# Side-chain choices in a minibinder against a DUF2513 protein

The target is a DUF2513 domain-containing protein from *Sneathia*.

Target sequence: MILDKDLIRQILLYVEENGNDKLPVYNIEIDGYTDEEIKYHFKRLLEADIINGEVVGLQGNKIRFNCLTWYGHEYLDSIRDKGLWEKVKRDIEVYGVKSVTLDIIKAYAEKIIKEKLGI

Starting binder sequence: HKLIDILKEINKVFMAIEIILILFVEETKQEVKEEESKKKKEEKKEEVKQLKKNAKMFKRQIKIVRKLIKKVEQ

Backbone model:
Amino acid sequence: MILDKDLIRQILLYVEENGNDKLPVYNIEIDGYTDEEIKYHFKRLLEADIINGEVVGLQGNKIRFNCLTWYGHEYLDSIRDKGLWEKVKRDIEVYGVKSVTLDIIKAYAEKIIKEKLGI
Amino acid sequence: HKLIDILKEINKVFMAIEIILILFVEETKQEVKEEESKKKKEEKKEEVKQLKKNAKMFKRQIKIVRKLIKKVEQ
């Protein structure tokens, strides 16, 4: 199953809006995505320590979450702006995930500096 | 403060890139487990190593920028 970056962002937003510290929330429903797609991406987010939750039930077919981890909150804040998220996704697609290097770091830093300074 | 705003914006972009890389590491690890071909399995393992290296590079840069932000805020 291919990683859907838009679904990743929407899952994080769903967990932020619906999560709480005391009682687990069961299931995630997002228009346009199947339960299978959501479960796949949820598992990857658990493995990355982004969501405080687990996969439960017979054969691991149910998802349960409390909240975003501290890392989860920081990463969501970085991608909350859809314009920024779309630009980053496009740039990584152009460069390729395997080719994301220090050159990209420099290019982004230079661009942001020029924009903020009006150059 | 304009310098702090610049540094924070840079870090937002770096963190967005890092989360993408981290998620691809986990996806590629899963592909390694499912791959039956010995040759393709080794190619995917090397891919995981490269993705991890790239993710660590961004993590290091994010830490550097955070330290700079704290220093400027003083």

All structures and effects on binding described here are computed predictions, not measurements.

## The binding face of helix 1

The first mutant carries K12R/M15D/L51F. In the starting binder, K12 rests on target S78, M15 on target E74 and Y75, and L51, in helix 2, on target V97. Compared with the start, the mutant shows a predicted loss of affinity and is set aside. It cannot be placed reliably on the target. An aspartate near target E74 may be repelled, but no substitution can be blamed individually.

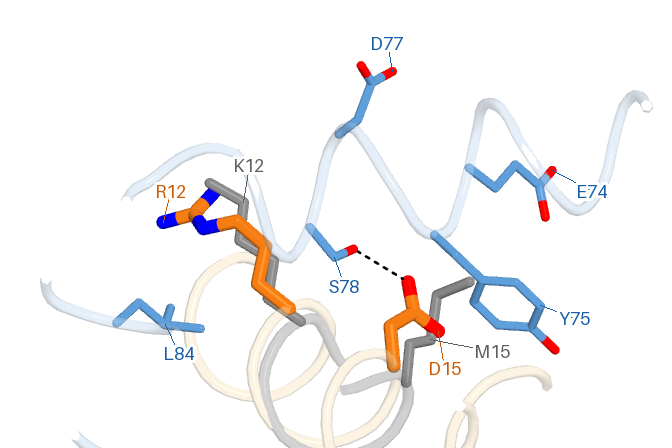
M15D and K12R near target E74, Y75 and S78, with old side chains gray, new ones orange and target residues blue. Throughout, dashed lines are the polar contacts of just the one model drawn; the discussion ignores those that don't recur across predictions.

I6A shortens a helix 1 side chain that contacts target I113, K116 and L117. In the model, it appears to improve binding, and this mutant becomes the current lead. A6 keeps only the contact with target K116, while binder I10 gains one with target I113. A smaller residue may let the helix settle better, even though binder K2 loses a hydrogen bond to the target backbone.

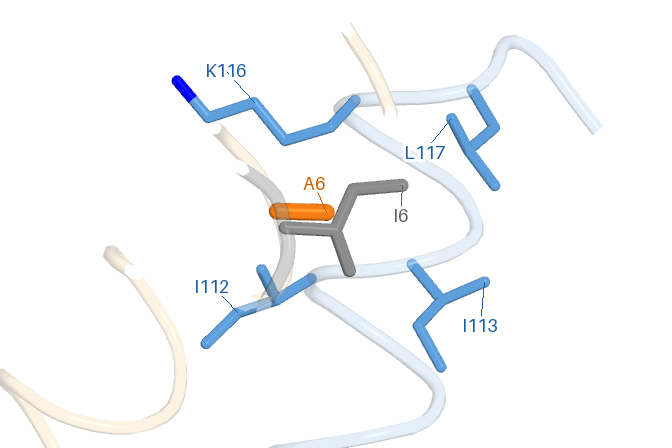
I6A beside target I112, I113, K116 and L117.

A6D/F14Y/E18P alters helix 1 where A6 meets target K116, F14 lies against target I105, and E18 hydrogen-bonds to target Y75. This mutant is predicted to bind far less tightly than the current lead, and no dependable bound arrangement emerges. Proline disrupts helical hydrogen bonding and is a plausible cause, although the other substitutions may contribute.

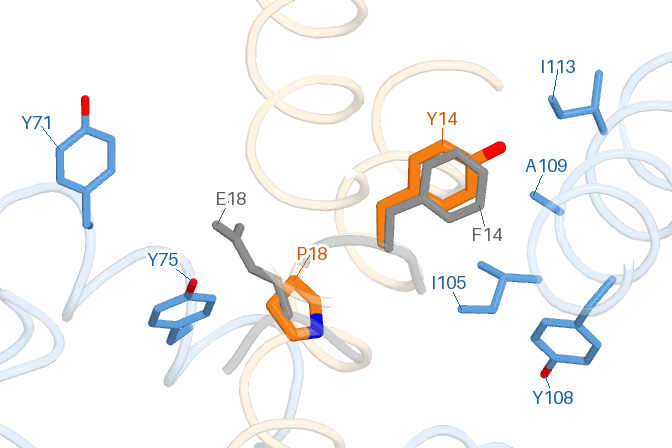
F14Y and E18P among target Y75, I105, Y108 and A109.

F24E puts an acid in place of a helix 1 ring that touches target V97. Relative to the current lead, the mutant shows a computed gain in affinity, and the substitution is carried forward. E24 still touches target V97, while binder E27 now reaches target Y40 and binder L51 reaches target K98. With target lysines nearby, this site may suit a flexible, negative side chain better than an aromatic ring.

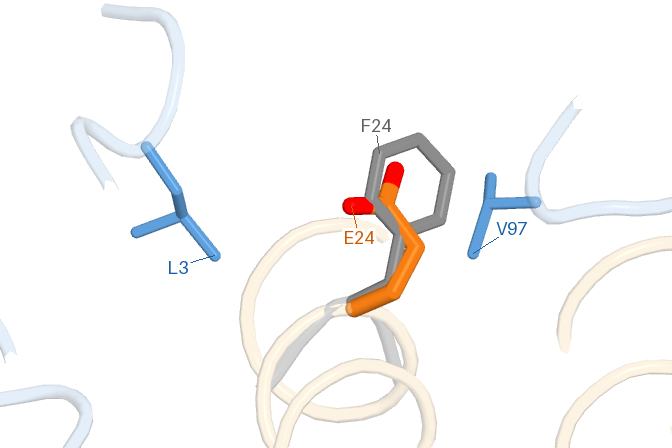
F24E with target L3 and V97.

I20W enlarges a helix 1 residue seated among target K5, W85 and I92. Modelled binding becomes much worse, so isoleucine stays. Tryptophan keeps those neighbors and adds target K89, but binder V13 loses target L84 and binder E27 loses target Y40. The indole probably needs more room than the site offers and shifts the helix, which shows why added local contact need not help.

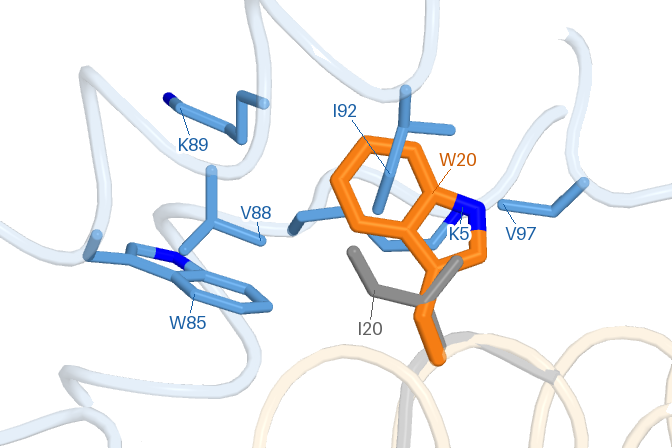
I20W among target K5, W85, K89 and I92.

L3V trims a residue near the binder's N terminus that only grazes target L117. The mutant is expected to bind about as tightly as the current lead and is not adopted. Valine makes the same marginal contact, suggesting that little depends on this side chain.

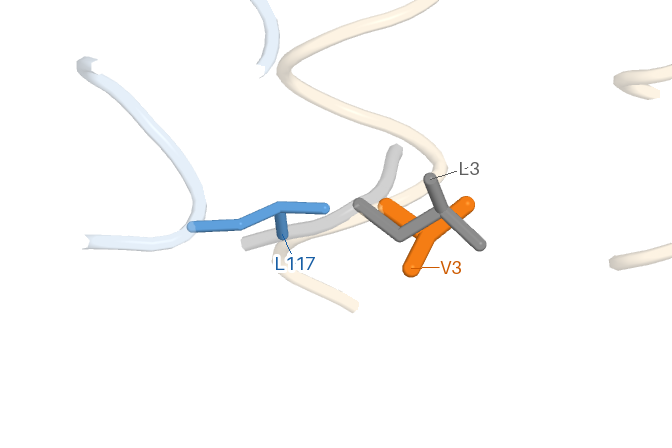
Binder substitution L3V beside target L117.

## Hydrophobic contacts along both helices

F58M replaces a helix 2 ring that lies on target V100 and I105. Against the current lead, the mutant shows a predicted gain in affinity and takes its place. M58 retains target I105, binder M57 picks up target V100, and binder Q61 moves from target I105 to L102. Methionine is nonpolar but flexible, which may let its neighbors fit this surface more comfortably.

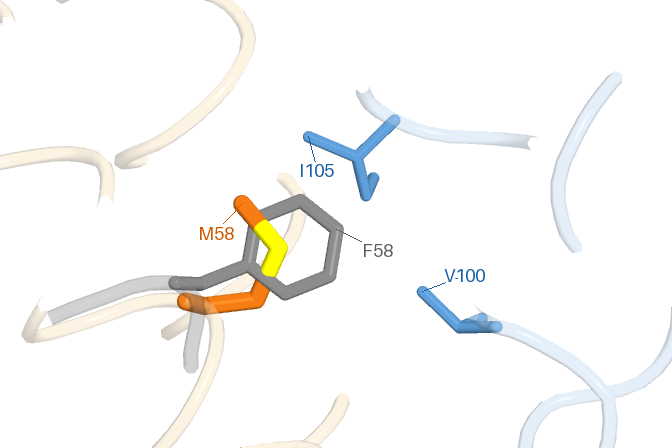
F58M next to target V100 and I105.

I20S places a small polar residue where isoleucine contacts target K5, W85 and I92. In the model, binding is far poorer, and the lead is unchanged. Serine hardly reaches those residues, and binder L21 and E27 lose their contacts with target V100 and Y40, respectively. Taken with I20W, this suggests a site that needs a nonpolar side chain of intermediate size.

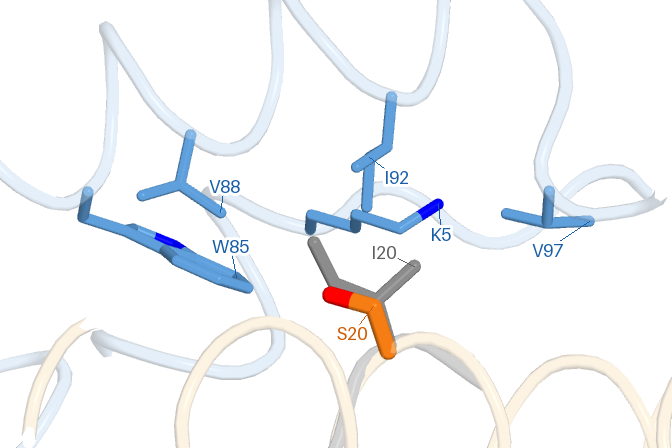
I20S among target K5, W85, V88 and I92.

I10S makes the same exchange earlier in helix 1, where isoleucine sits against target A109, I112 and I113. The mutant is predicted to bind much less tightly than the current lead and is dropped. Serine only brushes the two target isoleucines and no longer reaches the alanine. The likely cost is a hydrophobic patch left poorly covered.

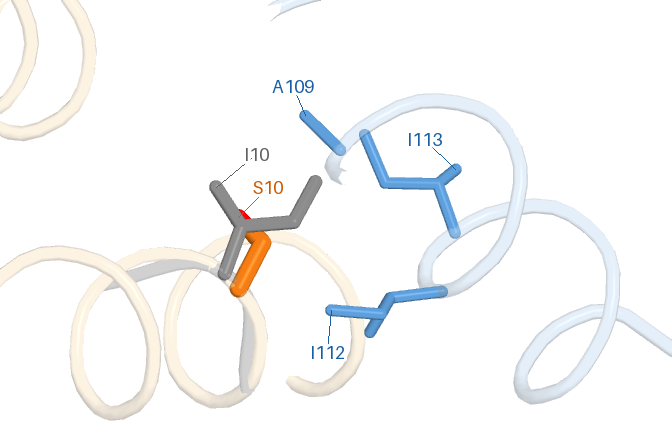
I10S facing target A109, I112 and I113.

I4L/I19L/I22V exchanges aliphatic residues along helix 1. Binder I4 has no persistent partner, I19 contacts target I50, Y75 and W85, and I22 contacts target A48. The mutant shows a computed gain in affinity over the current lead, and all three substitutions are kept. L4 still lacks a stable contact, L19 lies against target Y75 and I79, and V22 only skims target A48 and Y75. Binder E24 also gains a salt bridge to target K5. The new shapes may seat the helix better, but their contributions cannot be separated.

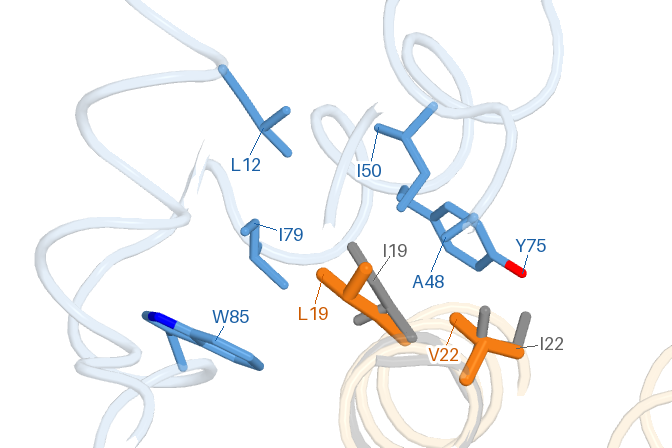
I19L and I22V near target A48, I50, Y75, I79 and W85.

L23G removes a helix 1 side chain that fits against target I8, R44 and L45. The model indicates a large loss of binding, so leucine is retained. Glycine makes only glancing contact with target L3 and K5. It probably leaves a hydrophobic site empty, and its backbone flexibility may also destabilize the helix.

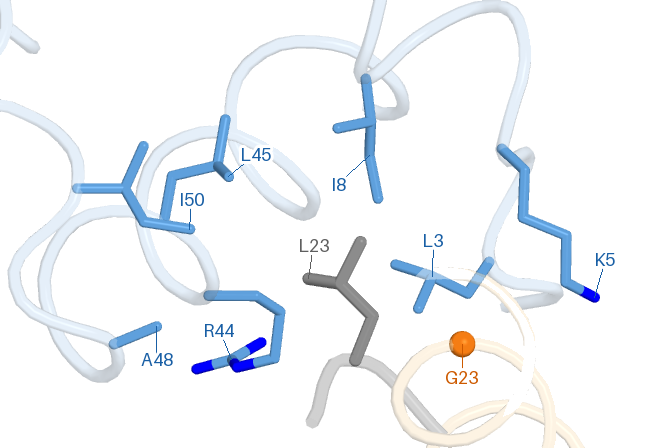
L23G with target L3, K5, I8, R44 and L45.

## Polar contacts and their neighbors

E18V replaces the helix 1 glutamate that both leans on and hydrogen-bonds to target Y75. The mutant is predicted to bind about as tightly as the current lead, which stays. Valine still touches the tyrosine, but the hydrogen bond is gone, as is the salt bridge from binder E24. Binder N54 and M58 gain contact with target V100. Either the lost polar interactions are worth little or the new packing offsets them.

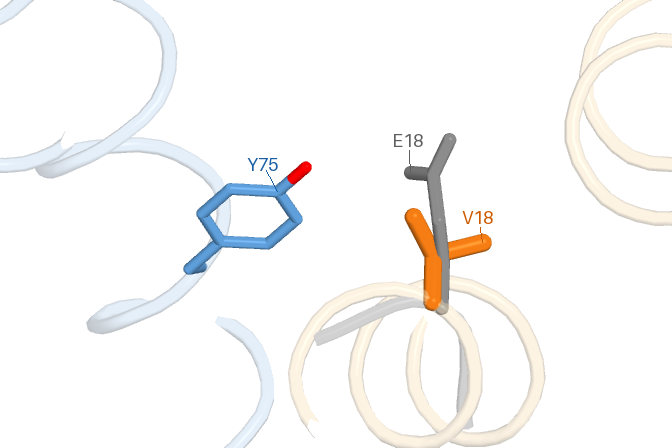
E18V against target Y75.

E26H changes a helix 1 glutamate that contacts target E47 and A48, an arrangement that brings two negative charges close. Compared with the current lead, predicted affinity is essentially unchanged, and E26 is kept. Histidine preserves both contacts and hydrogen-bonds to the backbone of target E47, while binder L23 loses target L45. That loss may cancel any benefit from relieving the repulsion.

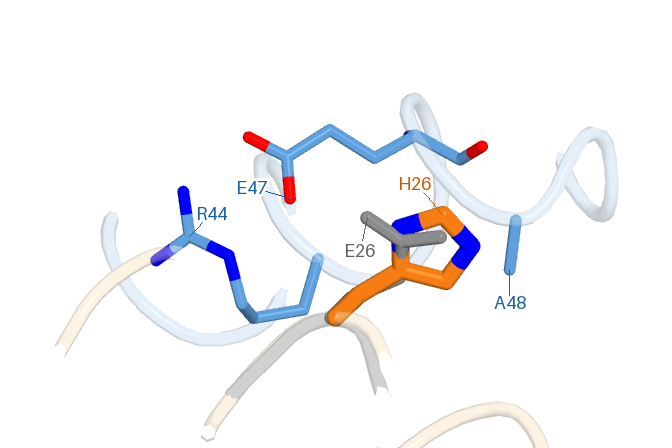
E26H beside target R44, E47 and A48.

E9R/L19F/L21K spans the middle of helix 1. Binder E9 touches target I112 and forms a salt bridge with target K116, L19 contacts target Y75 and I79, and L21 contacts target V97. In the model, the combination binds far worse and is rejected. No trustworthy complex is available to explain why. Charge reversal at position 9, crowding at 19 and a charge on the nonpolar contact at 21 are all possible causes.

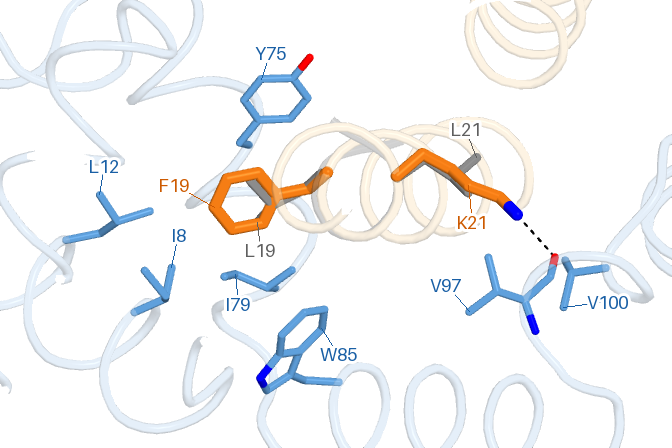
L19F and L21K among target Y75, I79, W85, V97 and V100.

Q61M makes a helix 2 residue less polar where it meets target L102. The mutant is expected to bind about as well as the current lead and is not carried forward. Methionine reaches both L102 and I105 of the target, but binder M57 loses target I105 and binder E24 loses its salt bridge. Contact seems to be redistributed without net benefit.

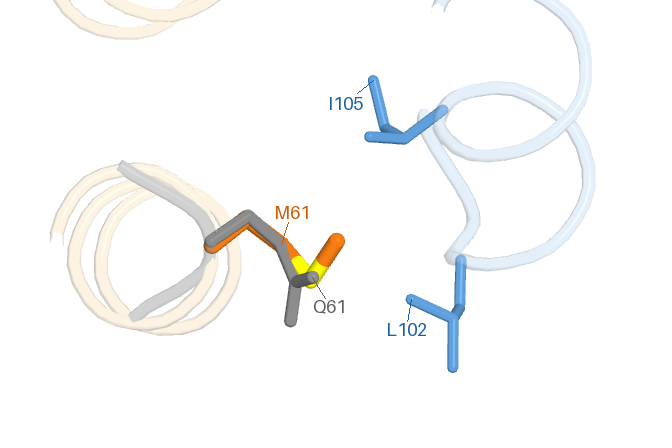
Q61M next to target L102 and I105.

E9Q neutralizes the glutamate that lies against target I112 and pairs with target K116. Modelled binding appears no better or worse, so the lead stands. Glutamine touches both residues without forming the salt bridge, suggesting that this charge pair adds little.

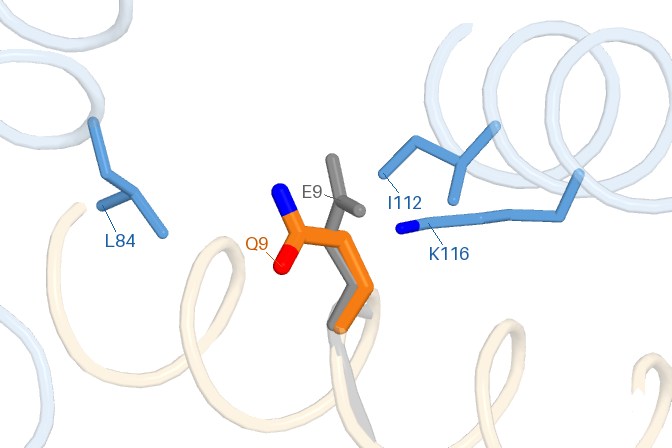
E9Q with target L84, I112 and K116.

## The interface as a whole

The best design overall carries I4L/I6A/I19L/I22V/F24E/M58 in place of the starting residues, with M58 replacing phenylalanine, and is predicted to bind far better than the starting binder.

Final binder sequence: HKLLDALKEINKVFMAIELILVLEVEETKQEVKEEESKKKKEEKKEEVKQLKKNAKMMKRQIKIVRKLIKKVEQ

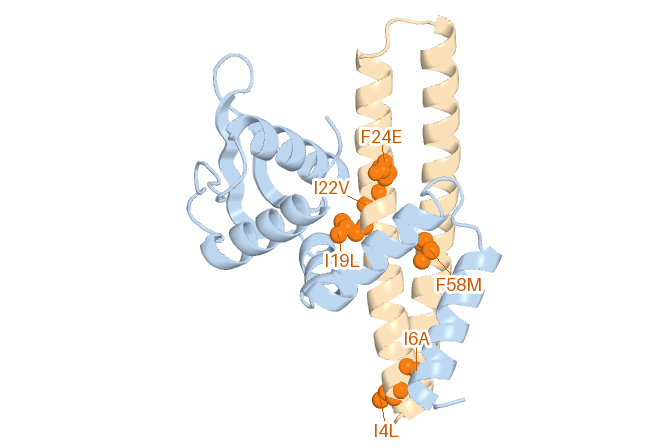
The final complex, with the target pale blue, the binder pale orange and side chains that differ from the start as orange spheres.

The predictions favor a binder anchored by medium-sized aliphatic side chains on helix 1: I10 against target A109, I112 and I113; I20 against target K5, W85 and I92; and L23 against target I8, R44 and L45. Helix 2 adds contacts along the target from V97 to I105, with methionine preferred over phenylalanine at binder position 58. Alanine is favored over isoleucine at 6, and glutamate over phenylalanine at 24, while L4, L19 and V22 are supported only as a group.

Binder positions 3, 9, 18, 26 and 61 each accept the single substitution tried, so gaining or losing a polar interaction there need not alter predicted affinity. The predictions argue against small residues at 10, 20 and 23 and against tryptophan at 20. Less certainly, because these changes occur only in combinations, they also discourage proline within helix 1, new charges at its nonpolar contacts, and a positive charge facing target K116.